Minibinder variants against a BPL/LPL catalytic domain-containing protein

The target was a BPL/LPL catalytic domain-containing protein, or possibly one domain of it. Its binding site comprised one face of a helix and the loop preceding it.

Target sequence: MLTKDFIKDVEELGYGVDNEWPYTLYVETPDDDPDIIVAIDKKKSKPISWHGCTVIPASDAVSLVKLVEEYENTPLEEREEAIASKTLQDYELEELCEAIAKKLLKEYDPNVQVVISQERIHLFEPKWSVPSE

Starting minibinder, 83 residues: GIEEFLRKLREAFDNLSAEEAAEVAYREFLRVAPQVPSLILLDRMGVFVAIQYLNDGKISASDAQQILQGILEGYQEAVRRAQ

Modelled complex:
């Protein structure tokens, strides 16, 4: 089960997902001040932490327990769509550029640029960089 | 009322299979339902106990789903009888 599909299925039940945290995904009530229903570790396959103080109807609980179990049983490496499982023809240019940008962000200084043309690929490392005023 | 229902649920979760505990959840929900001021509260407290057992590792997620289904069916039948 992909994370995007899990989020969609939880939202279709009327609940929220907070996926902004680097180590934990939270399933929440739909209120303006949400209560946490369950916390799912994003980096380790470990038992899911259910927040027993958050009370939901049995009709929703049956469905959420099923969704959460299916997601927990999904190996961590299968939870995200693998770019390498597609051919190059399956990607729009924008998608490939976004993947390159994410790799630059992860492995290089924030001001490094890759410039791609039909004949050349250039990596530029700035000696200094400041925002313009 | 609710306290007796929860005591019966905990005894079932501790001593019975998930299938048997789900049947107990259904029957005890219906038995207690006329005694309580709120079917919604009875439903929510049943869920609370099942999730507590799941979180404590005392029942599996598959067992919890089966027990929660029993609670849901008890609630639906109790609502139908009250209409």

The target's loop ran from Ile48 to Pro57 and its helical face from Ala58 to Glu69. The binder met them with its third and fourth helices. All structures and outcomes here were computed, and none came from the bench. Each mutant was made from, and compared with, the best design so far, called the working design.

A61W replaced an alanine in binder helix 4 that rested against target Glu69. The bottom line was much poorer predicted binding. The mutant could not be placed reliably on the target, perhaps because an indole needed far more room than a methyl group.

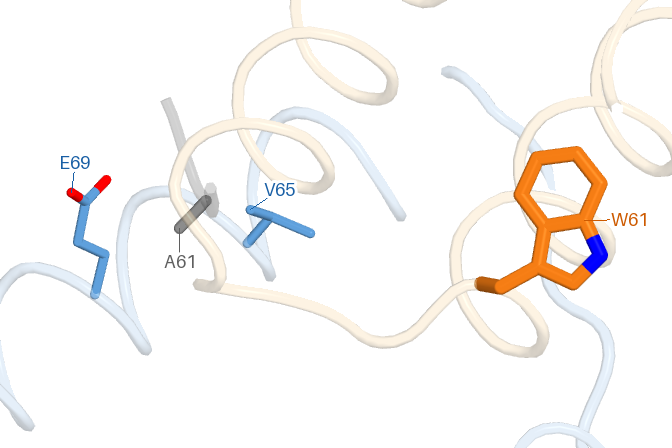
A61W laid onto the earlier design's pose, with the old side chain gray, the new one orange and target Val65 and Glu69 blue. In every panel, a dashed line is a polar contact in that particular model; the text counts only contacts that most of the models share.

L72D changed a helix 4 leucine that touched target Ser59. Binding after this mutation was, by prediction, greatly improved. The aspartate contacted both Ala58 and Ser59 at the start of the target helix, where exposed backbone amides may have welcomed a negative charge. This mutant became the working design.

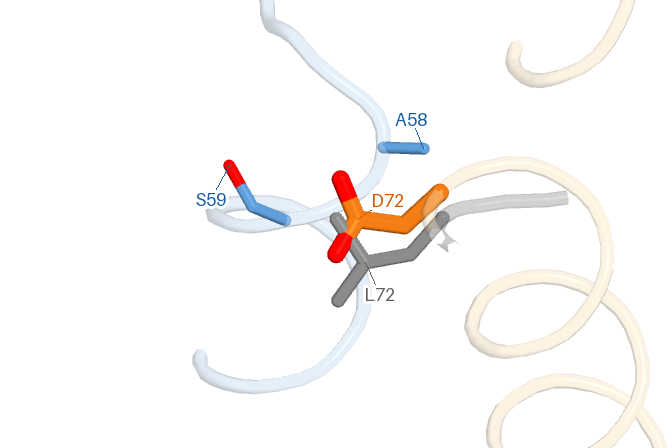
L72D beside target Ala58 and Ser59.

Q65V altered a helix 4 glutamine that lay against target Val65 and Lys66. The computed verdict was stabilizing for binding. The valine kept both contacts, and binder Gln69 gained one with target Val62. A compact nonpolar side chain probably suited this valine-rich surface. The working design now carried L72D+Q65V.

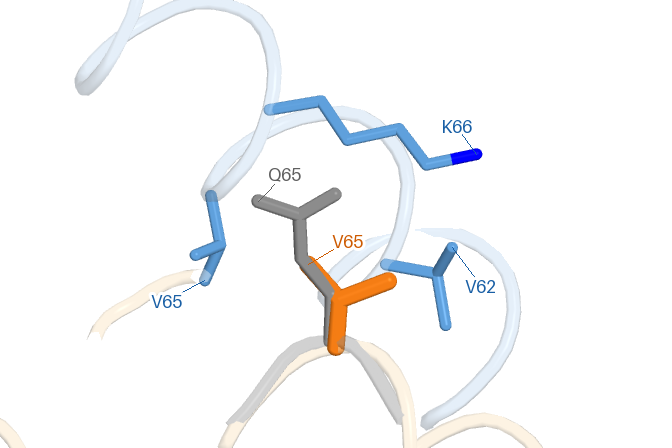
Q65V with target Val62, Val65 and Lys66.

V47W exchanged a helix 3 valine that sat against target Ala58. It was flagged as likely, on prediction, to bind far more loosely than the working design. No dependable bound arrangement emerged, suggesting that tryptophan did not fit where the target's loop joined its helix. Valine was retained.

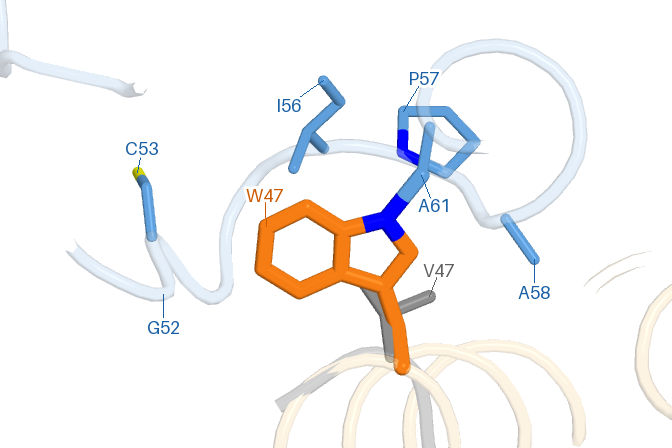
V47W among target Gly52, Cys53, Ile56, Pro57, Ala58 and Ala61.

F48G removed a helix 3 phenyl ring that contacted target Gly52. Predicted binding afterward was about the same. Glycine only grazed Gly52, while binder Ile51 picked up a contact there, possibly compensating for the ring. The mutation was not carried forward.

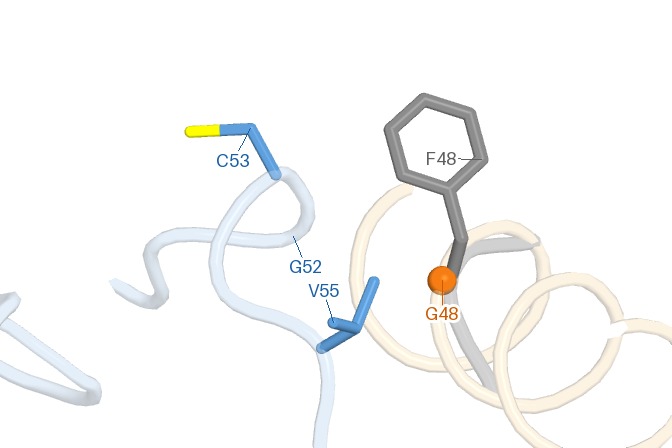
F48G near target Gly52, Cys53 and Val55.

N55M replaced a helix 3 asparagine that both leaned on target Trp50 and hydrogen-bonded to its backbone. In the modelled complex, the mutant bound far less favorably than the working design. Methionine still touched Trp50 but made no hydrogen bond, a loss that probably accounted for the drop.

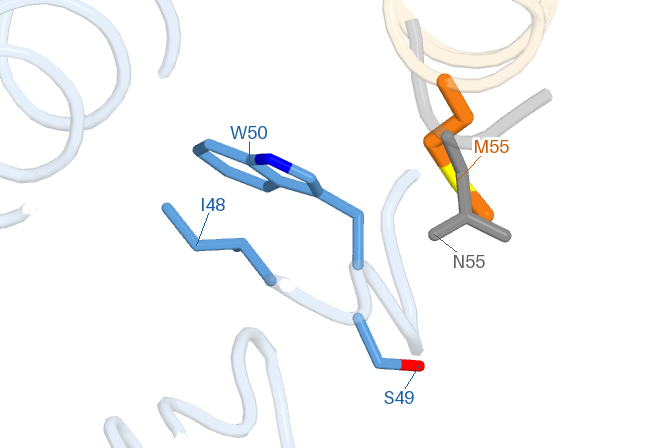
N55M beside target Ile48, Ser49 and Trp50.

R44I changed a helix 3 arginine that stretched along target Val55, Ile56 and Pro57. The upshot was poorer predicted binding. Isoleucine reached only Val55, so the shorter, branched side chain apparently covered too little of the loop. Arginine stayed.

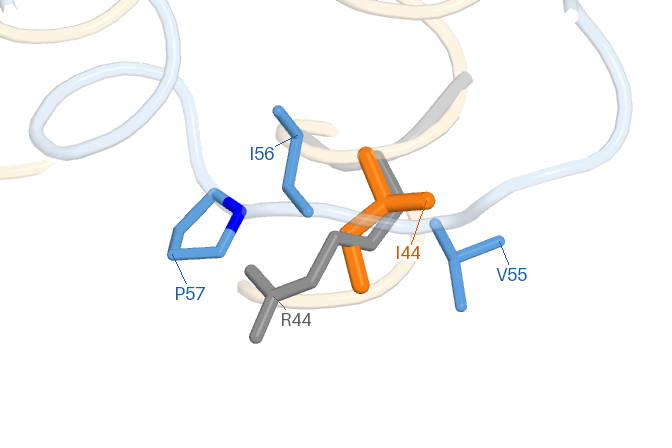
R44I with target Val55, Ile56 and Pro57.

D43V substituted the helix 3 aspartate that hydrogen-bonded to the backbone of target Ala58. Binding after this change was expected to be sharply reduced, and the mutant's position on the target was uncertain. The aspartate had probably capped the start of the target helix, which valine could not do.

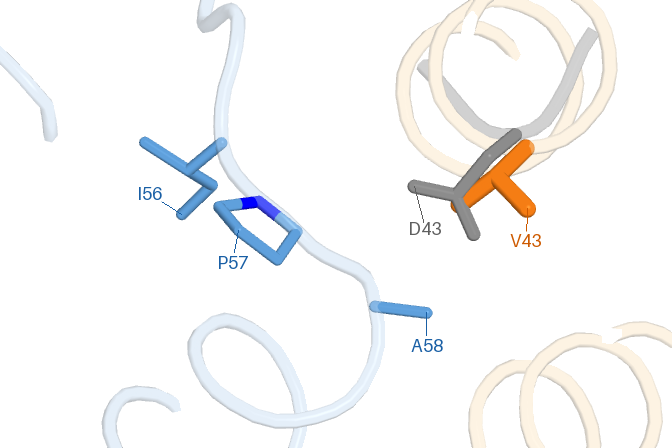
D43V near target Ile56, Pro57 and Ala58.

N55H returned to the binder asparagine that touched target Trp50 and bonded to its backbone. The change was judged destabilizing for binding in the prediction. Histidine preserved the hydrogen bond but lost the packing. Its penalty was smaller than methionine's, suggesting that both interactions mattered and the bond mattered more.

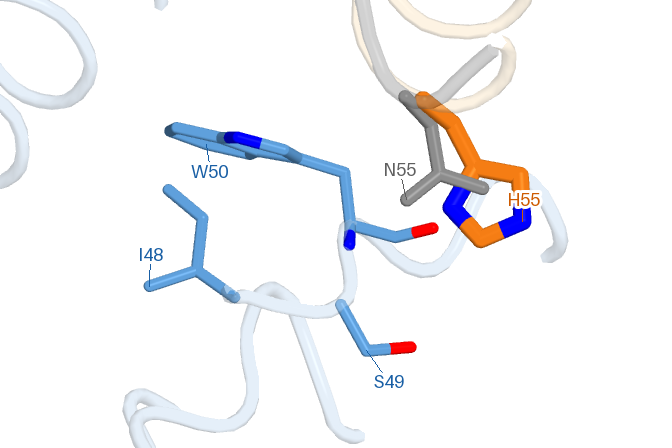
N55H with target Ile48, Ser49 and Trp50.

F48I put isoleucine in place of the binder phenylalanine next to target Gly52. The prediction marked it as probably indistinguishable from the working design. Isoleucine brushed target Gly52, Cys53, Thr54 and Val55, and binder Ile51 again reached Gly52. The ring seemed dispensable, though the working design kept it.

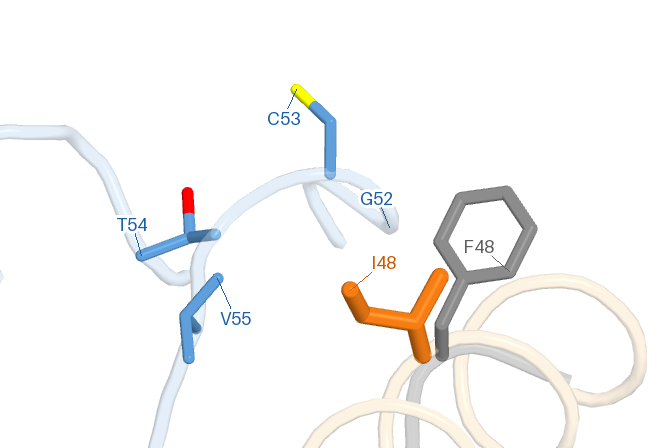
F48I alongside target Gly52, Cys53, Thr54 and Val55.

I51Q changed a helix 3 isoleucine that rested on target Trp50. Modelled binding afterward was much weaker. Glutamine formed a hydrogen bond to the backbone of target Thr54 but gave up the tryptophan contact. The new bond apparently did not repay the lost hydrophobic packing.

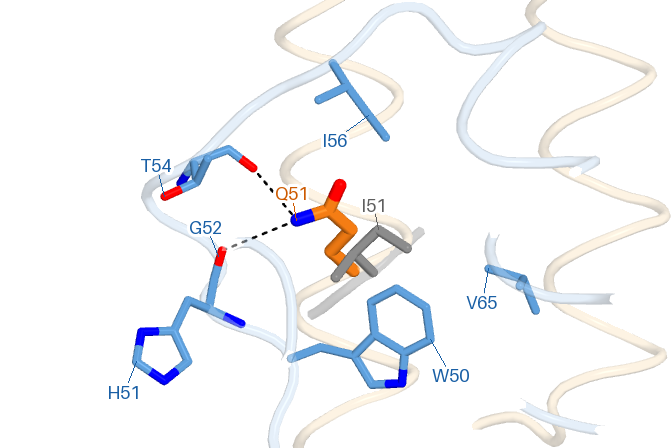
I51Q among target Trp50, His51, Gly52, Thr54, Ile56 and Val65.

D43I placed isoleucine where the binder aspartate bonded to the backbone of target Ala58. In the computed complex, this mutant bound much less favorably than the working design. As with valine, no trustworthy placement was found, which again pointed to a need for a hydrogen-bond acceptor here.

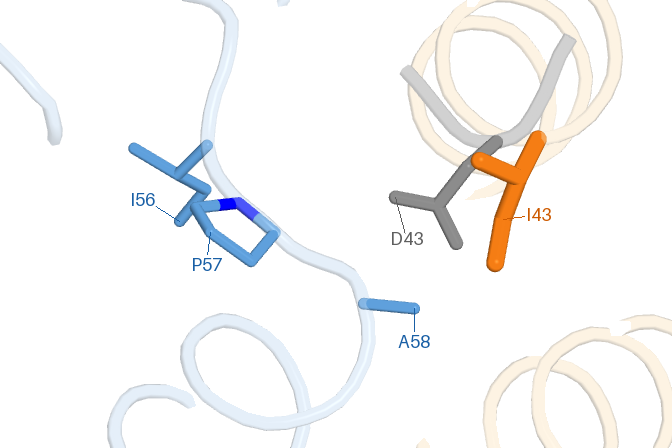
D43I beside target Ile56, Pro57 and Ala58.

L68D replaced a helix 4 leucine in contact with target Ala61. The net result was far poorer predicted binding, with no well-defined complex. A carboxylate on this nonpolar patch would probably have shed water without finding a polar partner, unlike the one at binder position 72.

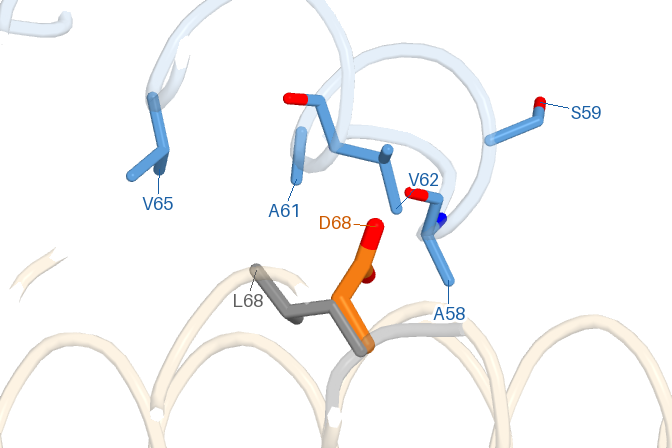
L68D laid onto the earlier design's pose, with target Ala58, Ser59, Ala61, Val62 and Val65.

Q69I altered the helix 4 glutamine that touched target Val62. Binding after this mutation was, as far as the prediction could tell, unchanged. Isoleucine made the same contact, and its added hydrophobicity seemed to bring nothing. Glutamine was kept.

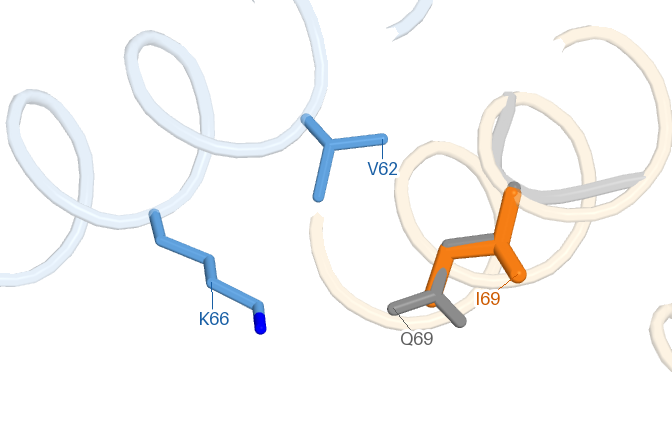
Q69I near target Val62 and Lys66.

L68F swapped the binder leucine on target Ala61 for phenylalanine. The modelled verdict was strongly destabilizing for binding. The ring touched target Ala61, Val62 and Val65, so the contacts alone did not explain the result. Its bulk may have strained the fit between the helices.

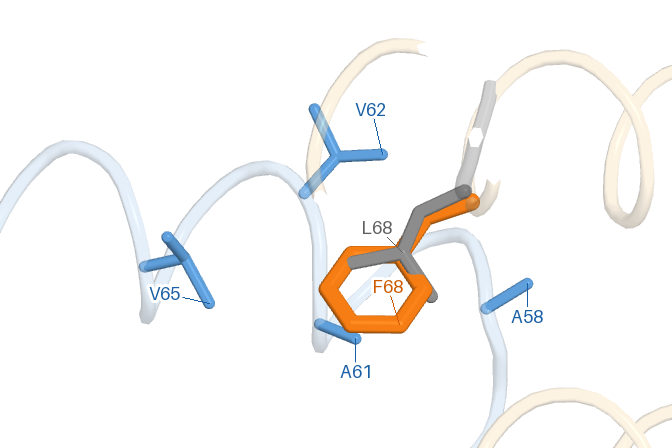
L68F with target Ala58, Ala61, Val62 and Val65.

N55D introduced aspartate at the binder asparagine that lay against target Trp50 and bonded to its backbone. It registered in the prediction as probably on a par with the working design. Aspartate kept both interactions, presumably because its size and shape were close to asparagine's. The mutation was not adopted.

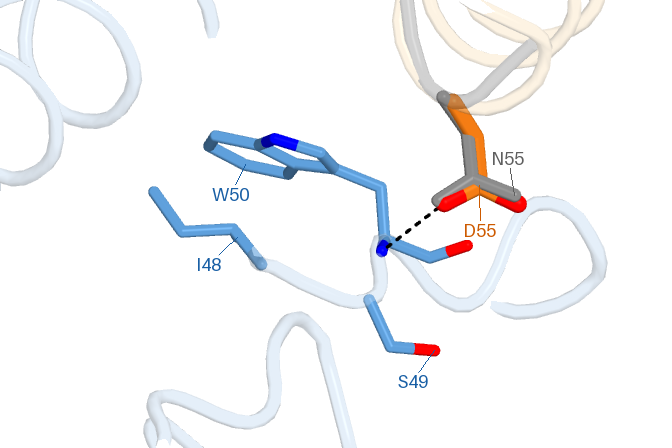
N55D alongside target Ile48, Ser49 and Trp50.

The best design in the series was L72D+Q65V, which had a confidently modelled interface and was predicted to bind far better than the starting design.

Final sequence: GIEEFLRKLREAFDNLSAEEAAEVAYREFLRVAPQVPSLILLDRMGVFVAIQYLNDGKISASDAVQILQGIDEGYQEAVRRAQ

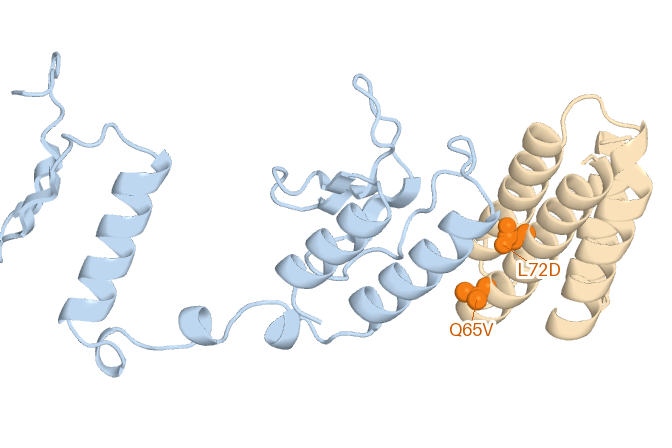
The whole final complex, with the target pale blue, the binder pale orange and the L72D+Q65V side chains as orange spheres.

Overall, the predictions favored short polar side chains at the target's exposed backbone and well-fitted nonpolar ones between them. On the binder, that meant Asp43 and Asp72 at the start of the target helix, and asparagine or aspartate at position 55 to both touch and hydrogen-bond target Trp50. The preferred packing came from binder Val47 on target Ala58, Ile51 on Trp50, Leu68 on Ala61 and Val65 on the target's Val65 and Lys66, with the long side chain of binder Arg44 lying along the loop.

Binder positions 48 and 69 tolerated the substitutions tried. The predictions disfavored large aromatics at binder positions 47, 61 and 68, a polar replacement at 51, a negative charge at 68, isoleucine at 44, histidine at 55, and nonpolar residues that gave up the hydrogen bonds at 43 and 55.